The target was an RNA polymerase sigma-70 region 2 domain-containing protein from Gracilibacillus.

Target sequence: MEEFASILKEHEKMIFHLINKYQIQDIEGEFYQEGMIAVWHALQTYDQTKSKLSTYVYYCITRRFLNKIKKENSEREKFQIWFDQVTMEDIQIEDQLDVDSQLLIDIQNILSLKQWQWFVLFILRDRPVKEIADNFDVTENAVKNWGKQARPKIKLLLVEKEYL

Starting binder: MLKKLSPKDLLIIFALLVDLVKDPEERRRKIKAIGKELGKKRLDELIEIAKKAKDNFGGFSAKKREKIKEELEEVKEEIESE

Co-folded model of the target and the binder:
Amino acid sequence: MEEFASILKEHEKMIFHLINKYQIQDIEGEFYQEGMIAVWHALQTYDQTKSKLSTYVYYCITRRFLNKIKKENSEREKFQIWFDQVTMEDIQIEDQLDVDSQLLIDIQNILSLKQWQWFVLFILRDRPVKEIADNFDVTENAVKNWGKQARPKIKLLLVEKEYL
Amino acid sequence: MLKKLSPKDLLIIFALLVDLVKDPEERRRKIKAIGKELGKKRLDELIEIAKKAKDNFGGFSAKKREKIKEELEEVKEEIESE
């Protein structure tokens, strides 16, 4: 237990280094958590005949981070395609208003990608949770959790920025 | 800061209050307080914008804007009856 905690602390700087290297805005700590999982899995699979521990752990964290980044980029692309499609379906004779909104910018800056997608689709567009879940190929509970995490952040933002 | 917010931002705030404040009476009190702070002129302006806004105004669906409009009209009647 103390030995694992010590090993974990040694690799914690490596996790933060890689978060910074890939310019990850780890607002929810999801990448930090993935890095910790990567360290644990690396310790379970380490073969000292092939490399030093630190080299192997660095590789495992890196691989896990790149896979997560790739998945999130794919999800962002799917959202943009769907958002464009839904927006075009709502466009009738009148053009969509392109109005700058500091509030929207502020909200987007404090939310993760998934939380932002929830806010736009659920709060602004009034789309059912089931429809959102189906479009992103996730469970309804995953979408509900996006909202559960977003709401306190938005509530705090409204107070701190004196919107309310 | 409420007095300086754009109509779009105010409608977004009202949409958020409907979701964030689950108790209907607390929600109504908060919207009413905002309406009083904005004043009758701004509240009338906001209701007209919600009624006449294009479908994609602020990212809102037409259904969402109608819900917000109805809430604002009820709050305006309450304020005027005081």

All structures and outcomes described here were computed from models of the interface, and none was measured.

Flagging the binder edits L16V, D19Q and K54R — probably far looser than the starting baseline. In the first helix, L16 had rested among the target's hydrophobic F119, I123, I154 and L158, while D19 lay against I123 and formed a salt bridge with target R151. K54, in a loop, had no regular partner. The candidate could not be placed reliably on the target, so its contacts were unknown. Valine's shorter reach may have left the hydrophobic patch underfilled, but glutamine also removed a charge, and the effects could not be separated.

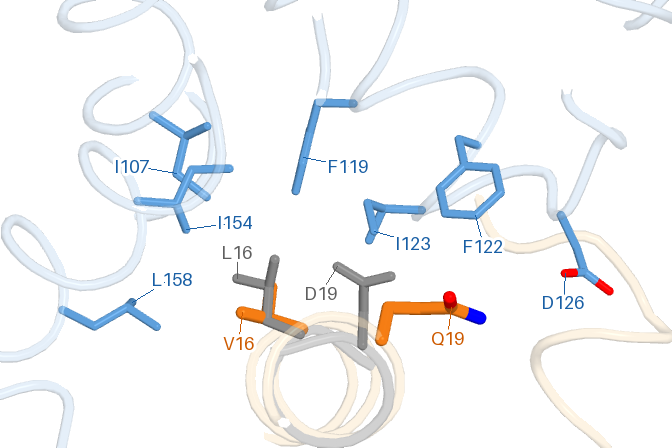
L16V and D19Q near target F119, I123, I154 and L158, with old side chains in gray, new ones in orange and target residues in blue. Each close-up shows one of several predicted models, with close polar atoms joined by dashes; the text follows the consensus of the predictions, so the two can differ.

For D9L, I12F and D19Y, all in the first helix, predicted binding to the target was lower. D9 had hydrogen-bonded to target S101, which leucine's side chain cannot do, and L9 lay against target Y163 instead. F12 kept the target's L103 and L104 and added V99. Y19 exchanged the salt bridge to target R151 for a backbone hydrogen bond. The binder shifted, parting its I13 from target L103 and its L16 from target I154. The extra hydrophobic bulk seemed to disturb the existing fit.

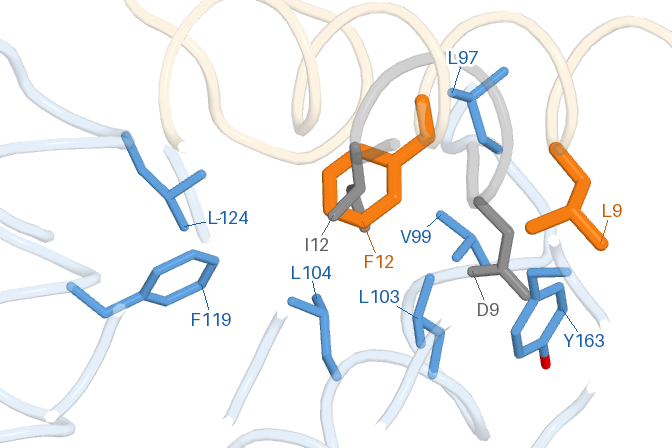
I12F and D9L near target V99, L103, L104 and Y163.

Judged against the baseline, the loop edits K54M and G58P were predicted to weaken binding. Neither original residue had held a consistent contact. M54 found none either, and P58 only grazed target D90, yet the binder moved on the target. The contacts did not explain the loss. One possibility was that proline, far more restricted than glycine, reshaped the loop just before the point where binder F60 and S61 met target L124.

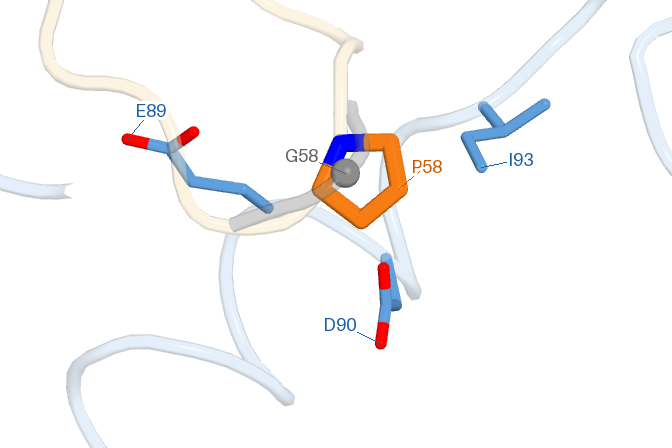
G58P near target E89, D90 and I93, with the old binder laid onto the new pose.

Flagging I13D and F57M — probably looser than the baseline. I13, in the first helix, had nestled against the target's L103, Y163 and L164, and the loop residue F57 against target L97. The candidate adopted a different pose, with D13 beside target I123 and salt-bridged to R151, and M57 just brushing target K155. Burying a carboxylate among hydrophobic side chains is costly, which may have driven the rearrangement. The new salt bridge evidently did not make up for what was lost.

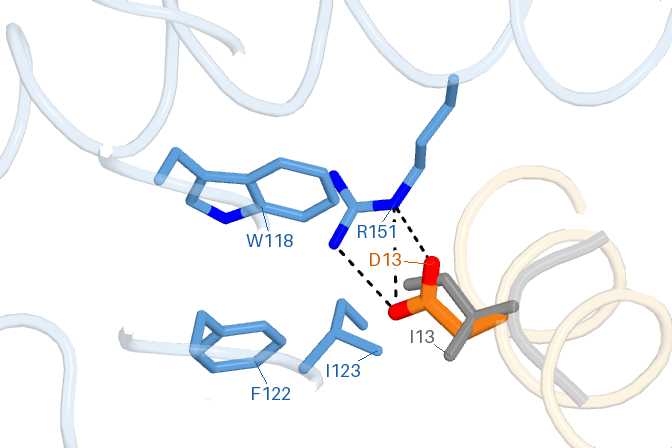
I13D near target W118, F122, I123 and R151, with the old binder laid onto the new pose.

For L2V and F60L, computed binding to the target was higher, and this candidate became the baseline. Both loop positions kept their partners: V2 skimmed target Y163 as L2 had, and L60 took over the contact with target L124. The gains appeared elsewhere. Binder K8 met target D98, and K63 and K64, in the fourth helix, formed salt bridges with target D126. The smaller leucine may have let that helix settle closer, although neither edit was tested alone.

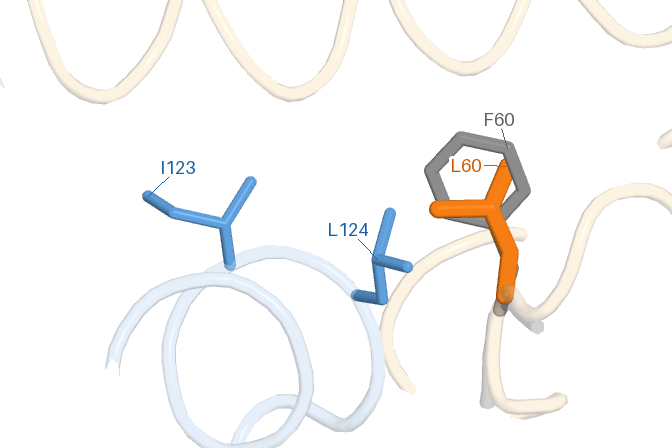
F60L beside target I123 and L124.

Judged against the new baseline, I12V, L16F and S61D were predicted to diminish binding sharply. I12 had touched the target's L103, L104 and L124, and L16 still occupied the patch around target F119. The loop residue S61 had paired backbone to backbone with target L124 and hydrogen-bonded to the backbone of R125. No dependable pose emerged. Both a smaller and a larger residue at 16 had now appeared in poor candidates, hinting at a close fit for leucine. However, shortening residue 12 or bringing an acid near target D126 could also have been responsible.

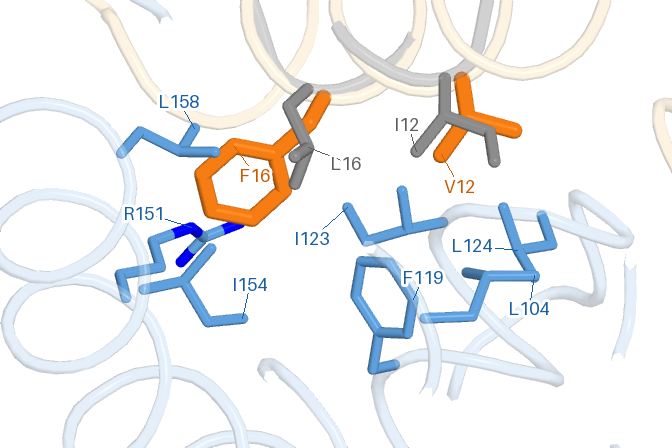
L16F and I12V near target L104, F119, I123, L124 and I154.

Flagging K8Q and L17I, both in the first helix — probably indistinguishable from the baseline, so neither was kept. K8 had formed a salt bridge with target D98, whereas the neutral Q8 made only glancing contact with the target's V99, S101 and L104. Position 17 stayed at the fringe of target L164 with either side chain. The salt bridge therefore looked dispensable, as ion pairs exposed to water often are.

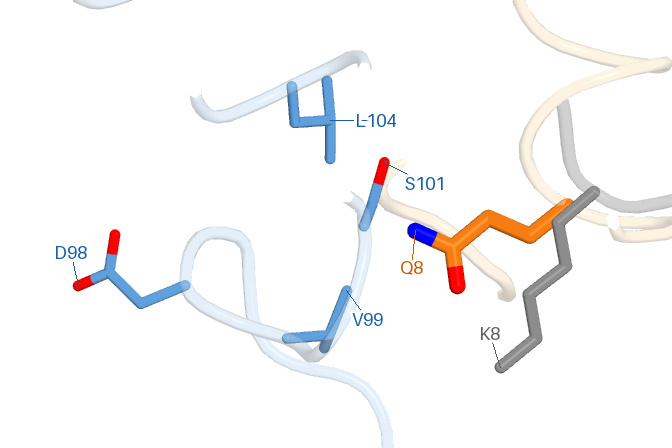
K8Q near target D98, V99, S101 and L104.

For I12F and I13F, predicted binding to the target was much lower. Both isoleucines had touched target L103, and neither phenylalanine did. F12 lay against the target's S101, L104 and L124, and F13 against its L158, Y163 and L164. Binder L60 gained a backbone hydrogen bond to target R125, but binder M1, L16 and L20 lost target E162, I123 and K155, respectively. The adjacent rings were probably too bulky to let the first helix seat properly.

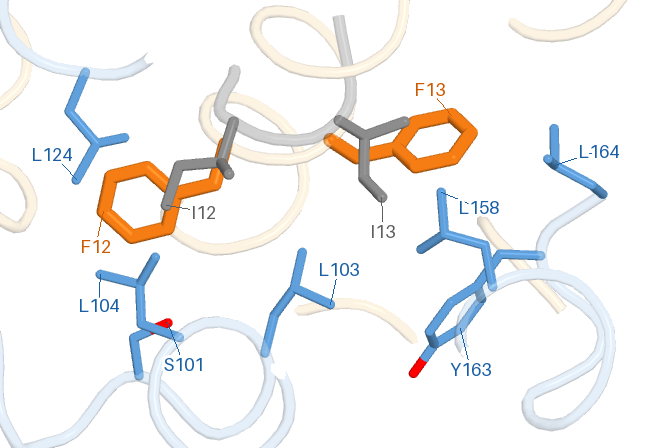
I12F and I13F near target L103, L104, L124, L158, Y163 and L164.

Judged against the baseline, M1S, D19S and K63R conferred improved binding in the model, and all were carried forward. At the N terminus, S1 replaced methionine's contacts with target E162 and Y163 with a hydrogen bond between its backbone and that of E162. S19 gave up the salt bridge to target R151 and only lightly touched F122 and I123. R63 kept the salt bridge to target D126 and also bonded to its backbone, a pairing that suits arginine's broad guanidinium group.

Nearby, binder L20 left target K155 and gained W118 and I123, while binder K64 reached the backbone of target F122. A small residue at 19 may have made room for this closer fit, though the credit belonged to the edits as a group.

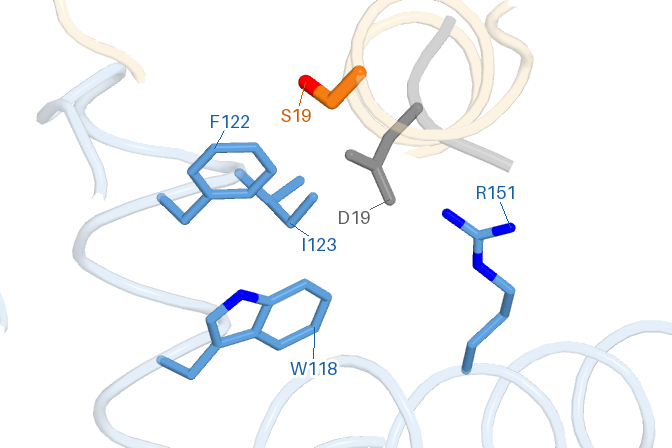
D19S near target W118, F122, I123 and R151.

Flagging R29K and K64R — probably on a par with the baseline, which stayed in place. Position 29, in the second helix, had no lasting target contact before or after. Like the lysine, R64 hydrogen-bonded to the backbone of target F122 and I123 and formed a salt bridge with D126, though it leaned against target L124 instead of I123. Either long, basic side chain seemed able to serve this site.

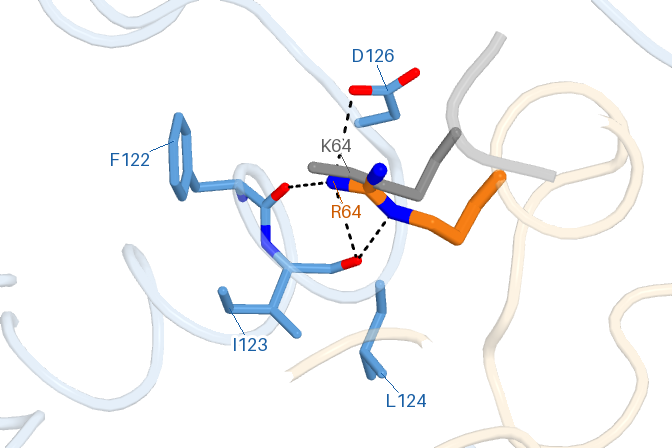
K64R near target F122, I123, L124 and D126.

For K54H and R63Y, modelled binding to the target was far lower. Position 54 remained without a stable partner. Y63 still lay against target D126 but lost both the salt bridge and the backbone hydrogen bond. Its neighbors loosened too: binder S61 let go of the backbone of target R125, and binder K64 lost its bond to target F122 and its side-chain packing with I123. This suggested that the basic residue at 63 supported a wider polar network, which an uncharged ring could not sustain.

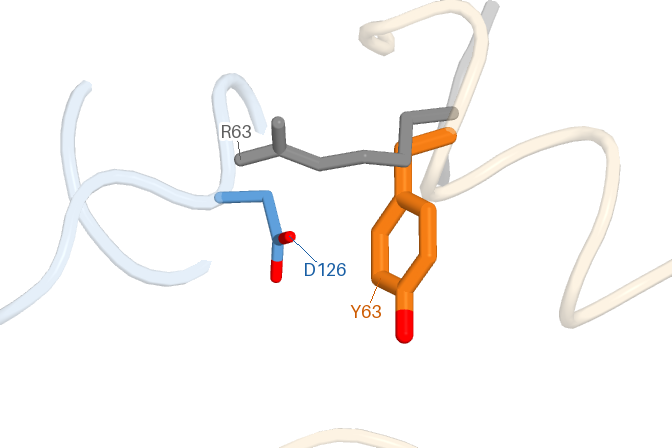
R63Y beside target D126, with the old binder laid onto the new pose.

Judged against the baseline, K54R and S61N were predicted to improve binding, and the pair entered the baseline. R54, like the lysine, held no persistent target contact. N61 reproduced serine's interactions, pairing with the backbone of target L124, hydrogen-bonding to the backbone of R125 and resting against that arginine. The contacts thus offered no explanation for the gain. Asparagine often stabilizes turns and helix starts, so a better-ordered loop was conceivable, but an effect of R54 could not be excluded.

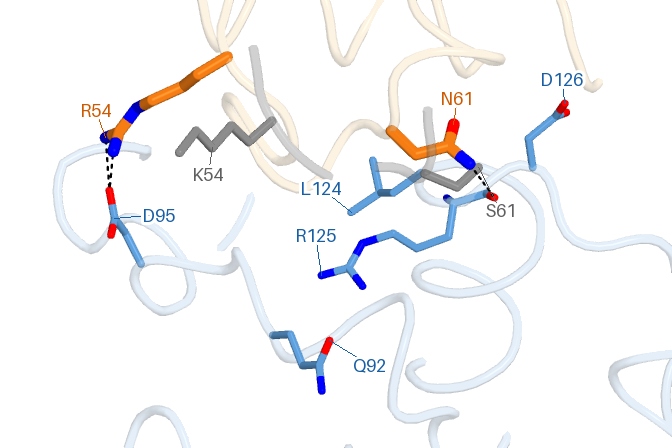
S61N and K54R near target Q92, D95, L124, R125 and D126.

Flagging I12W and L60F — probably much looser than the baseline. I12 had fitted among the target's L103, L104 and L124, with binder L60 also touching L124. The model gave no trustworthy placement for the candidate. Phenylalanine at 60 had been compatible with a defined pose in the starting design, which made tryptophan the stronger suspect. The two rings might also have crowded each other around target L124.

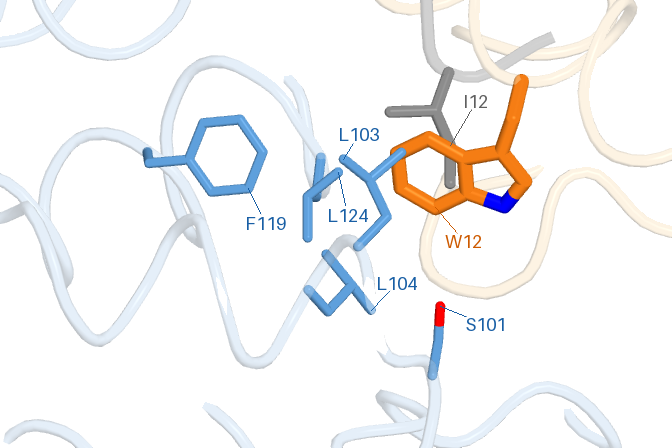
I12W near target L103, L104, F119 and L124.

For I12V, L20Q and R63E, predicted binding to the target was markedly lower. The shorter V12 retained target L103 and L104 but no longer reached L124. At the far end of the first helix, the polar Q20 kept target R151 but lost the hydrophobic W118 and I123. E63 placed a negative charge beside target D126, where arginine had been attracted and hydrogen-bonded, and binder K64 again lost the backbone of target F122. Each edit removed a plausible source of stability, so none could be singled out.

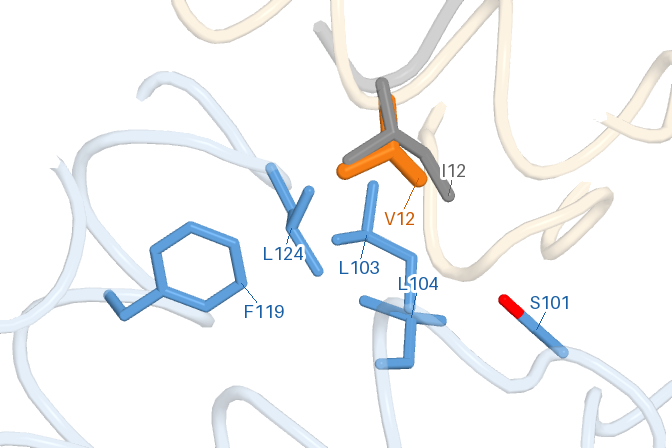
I12V near target L103, L104, F119 and L124.

Judged against the baseline, I13T, L16Q and K67L were expected to reduce binding greatly. I13 had covered target L103 and L164, and L16 had covered target F119, I123 and I154. K67, in the fourth helix, had formed a salt bridge with target D126. The candidate's position on the target was left unresolved. Threonine and glutamine probably brought polar groups to a surface poorly equipped to hydrogen-bond with them, while leucine removed a complementary charge.

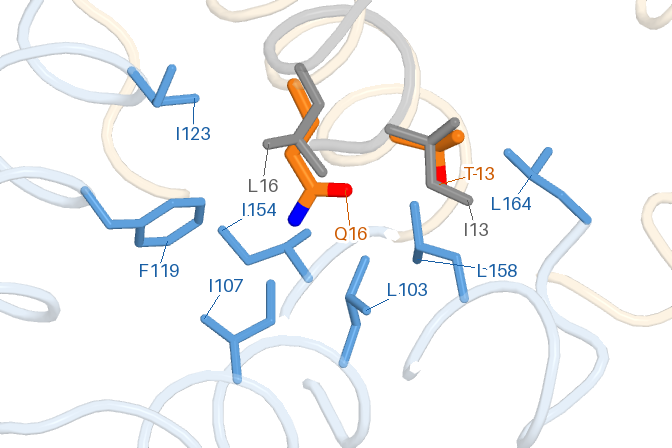
L16Q and I13T near target L103, F119, I123, I154 and L164, with the variant laid onto the earlier design's pose.

Flagging K8E and K67V — probably far looser than the baseline. E8 stayed against target D98, turning a salt bridge into a clash of like charges. V67 lost the salt bridge to target D126 and found no replacement, and binder R63 and K64 lost their hydrogen bonds to the backbone of target D126 and F122, respectively. Since neutral glutamine had been tolerated at 8, the loss more likely reflected repulsion there, a weakened network around target D126, or both.

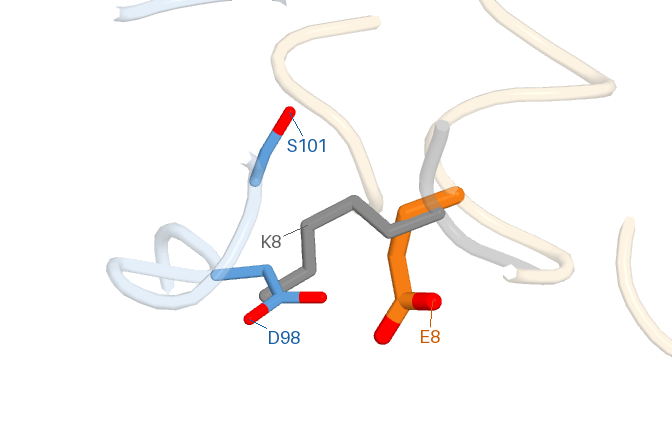
K8E near target D98 and S101.

The best design was the baseline established by K54R and S61N, which also carried M1S, L2V, D19S, F60L and K63R. Its interface was modelled with confidence, and it was predicted to bind far better than the start.

Final binder: SVKKLSPKDLLIIFALLVSLVKDPEERRRKIKAIGKELGKKRLDELIEIAKKARDNFGGLNARKREKIKEELEEVKEEIESE

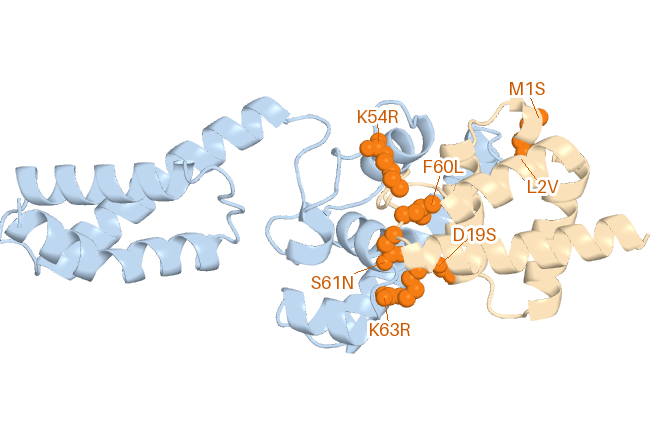
The whole final complex, with the target in pale blue, the binder in pale orange and side chains that differ from the start as orange spheres.

Although the edits were always tested in combination, the predictions favored a consistent pattern. The first helix carried the hydrophobic interface with medium-sized aliphatic side chains: I12 and I13 around target L103, L16 against target F119, I123 and I154, and L20 against target W118 and I123. Every candidate that made one of these smaller, aromatic or polar fared worse. The best design also kept D9 bonded to target S101 and had a small serine at 19, needing no salt bridge from there to target R151.

In the loop, the predictions favored leucine at 60 against target L124, and a neutral polar residue at 61 bonded to the backbone of target L124 and R125. Around target D126 they favored basic side chains: arginine at 63, lysine or arginine at 64, and lysine at 67. The changes to avoid were acids facing target D98 or D126, loss of positive charge at 63 or 67, added bulk at 12, 13 or 16, and possibly proline at 58.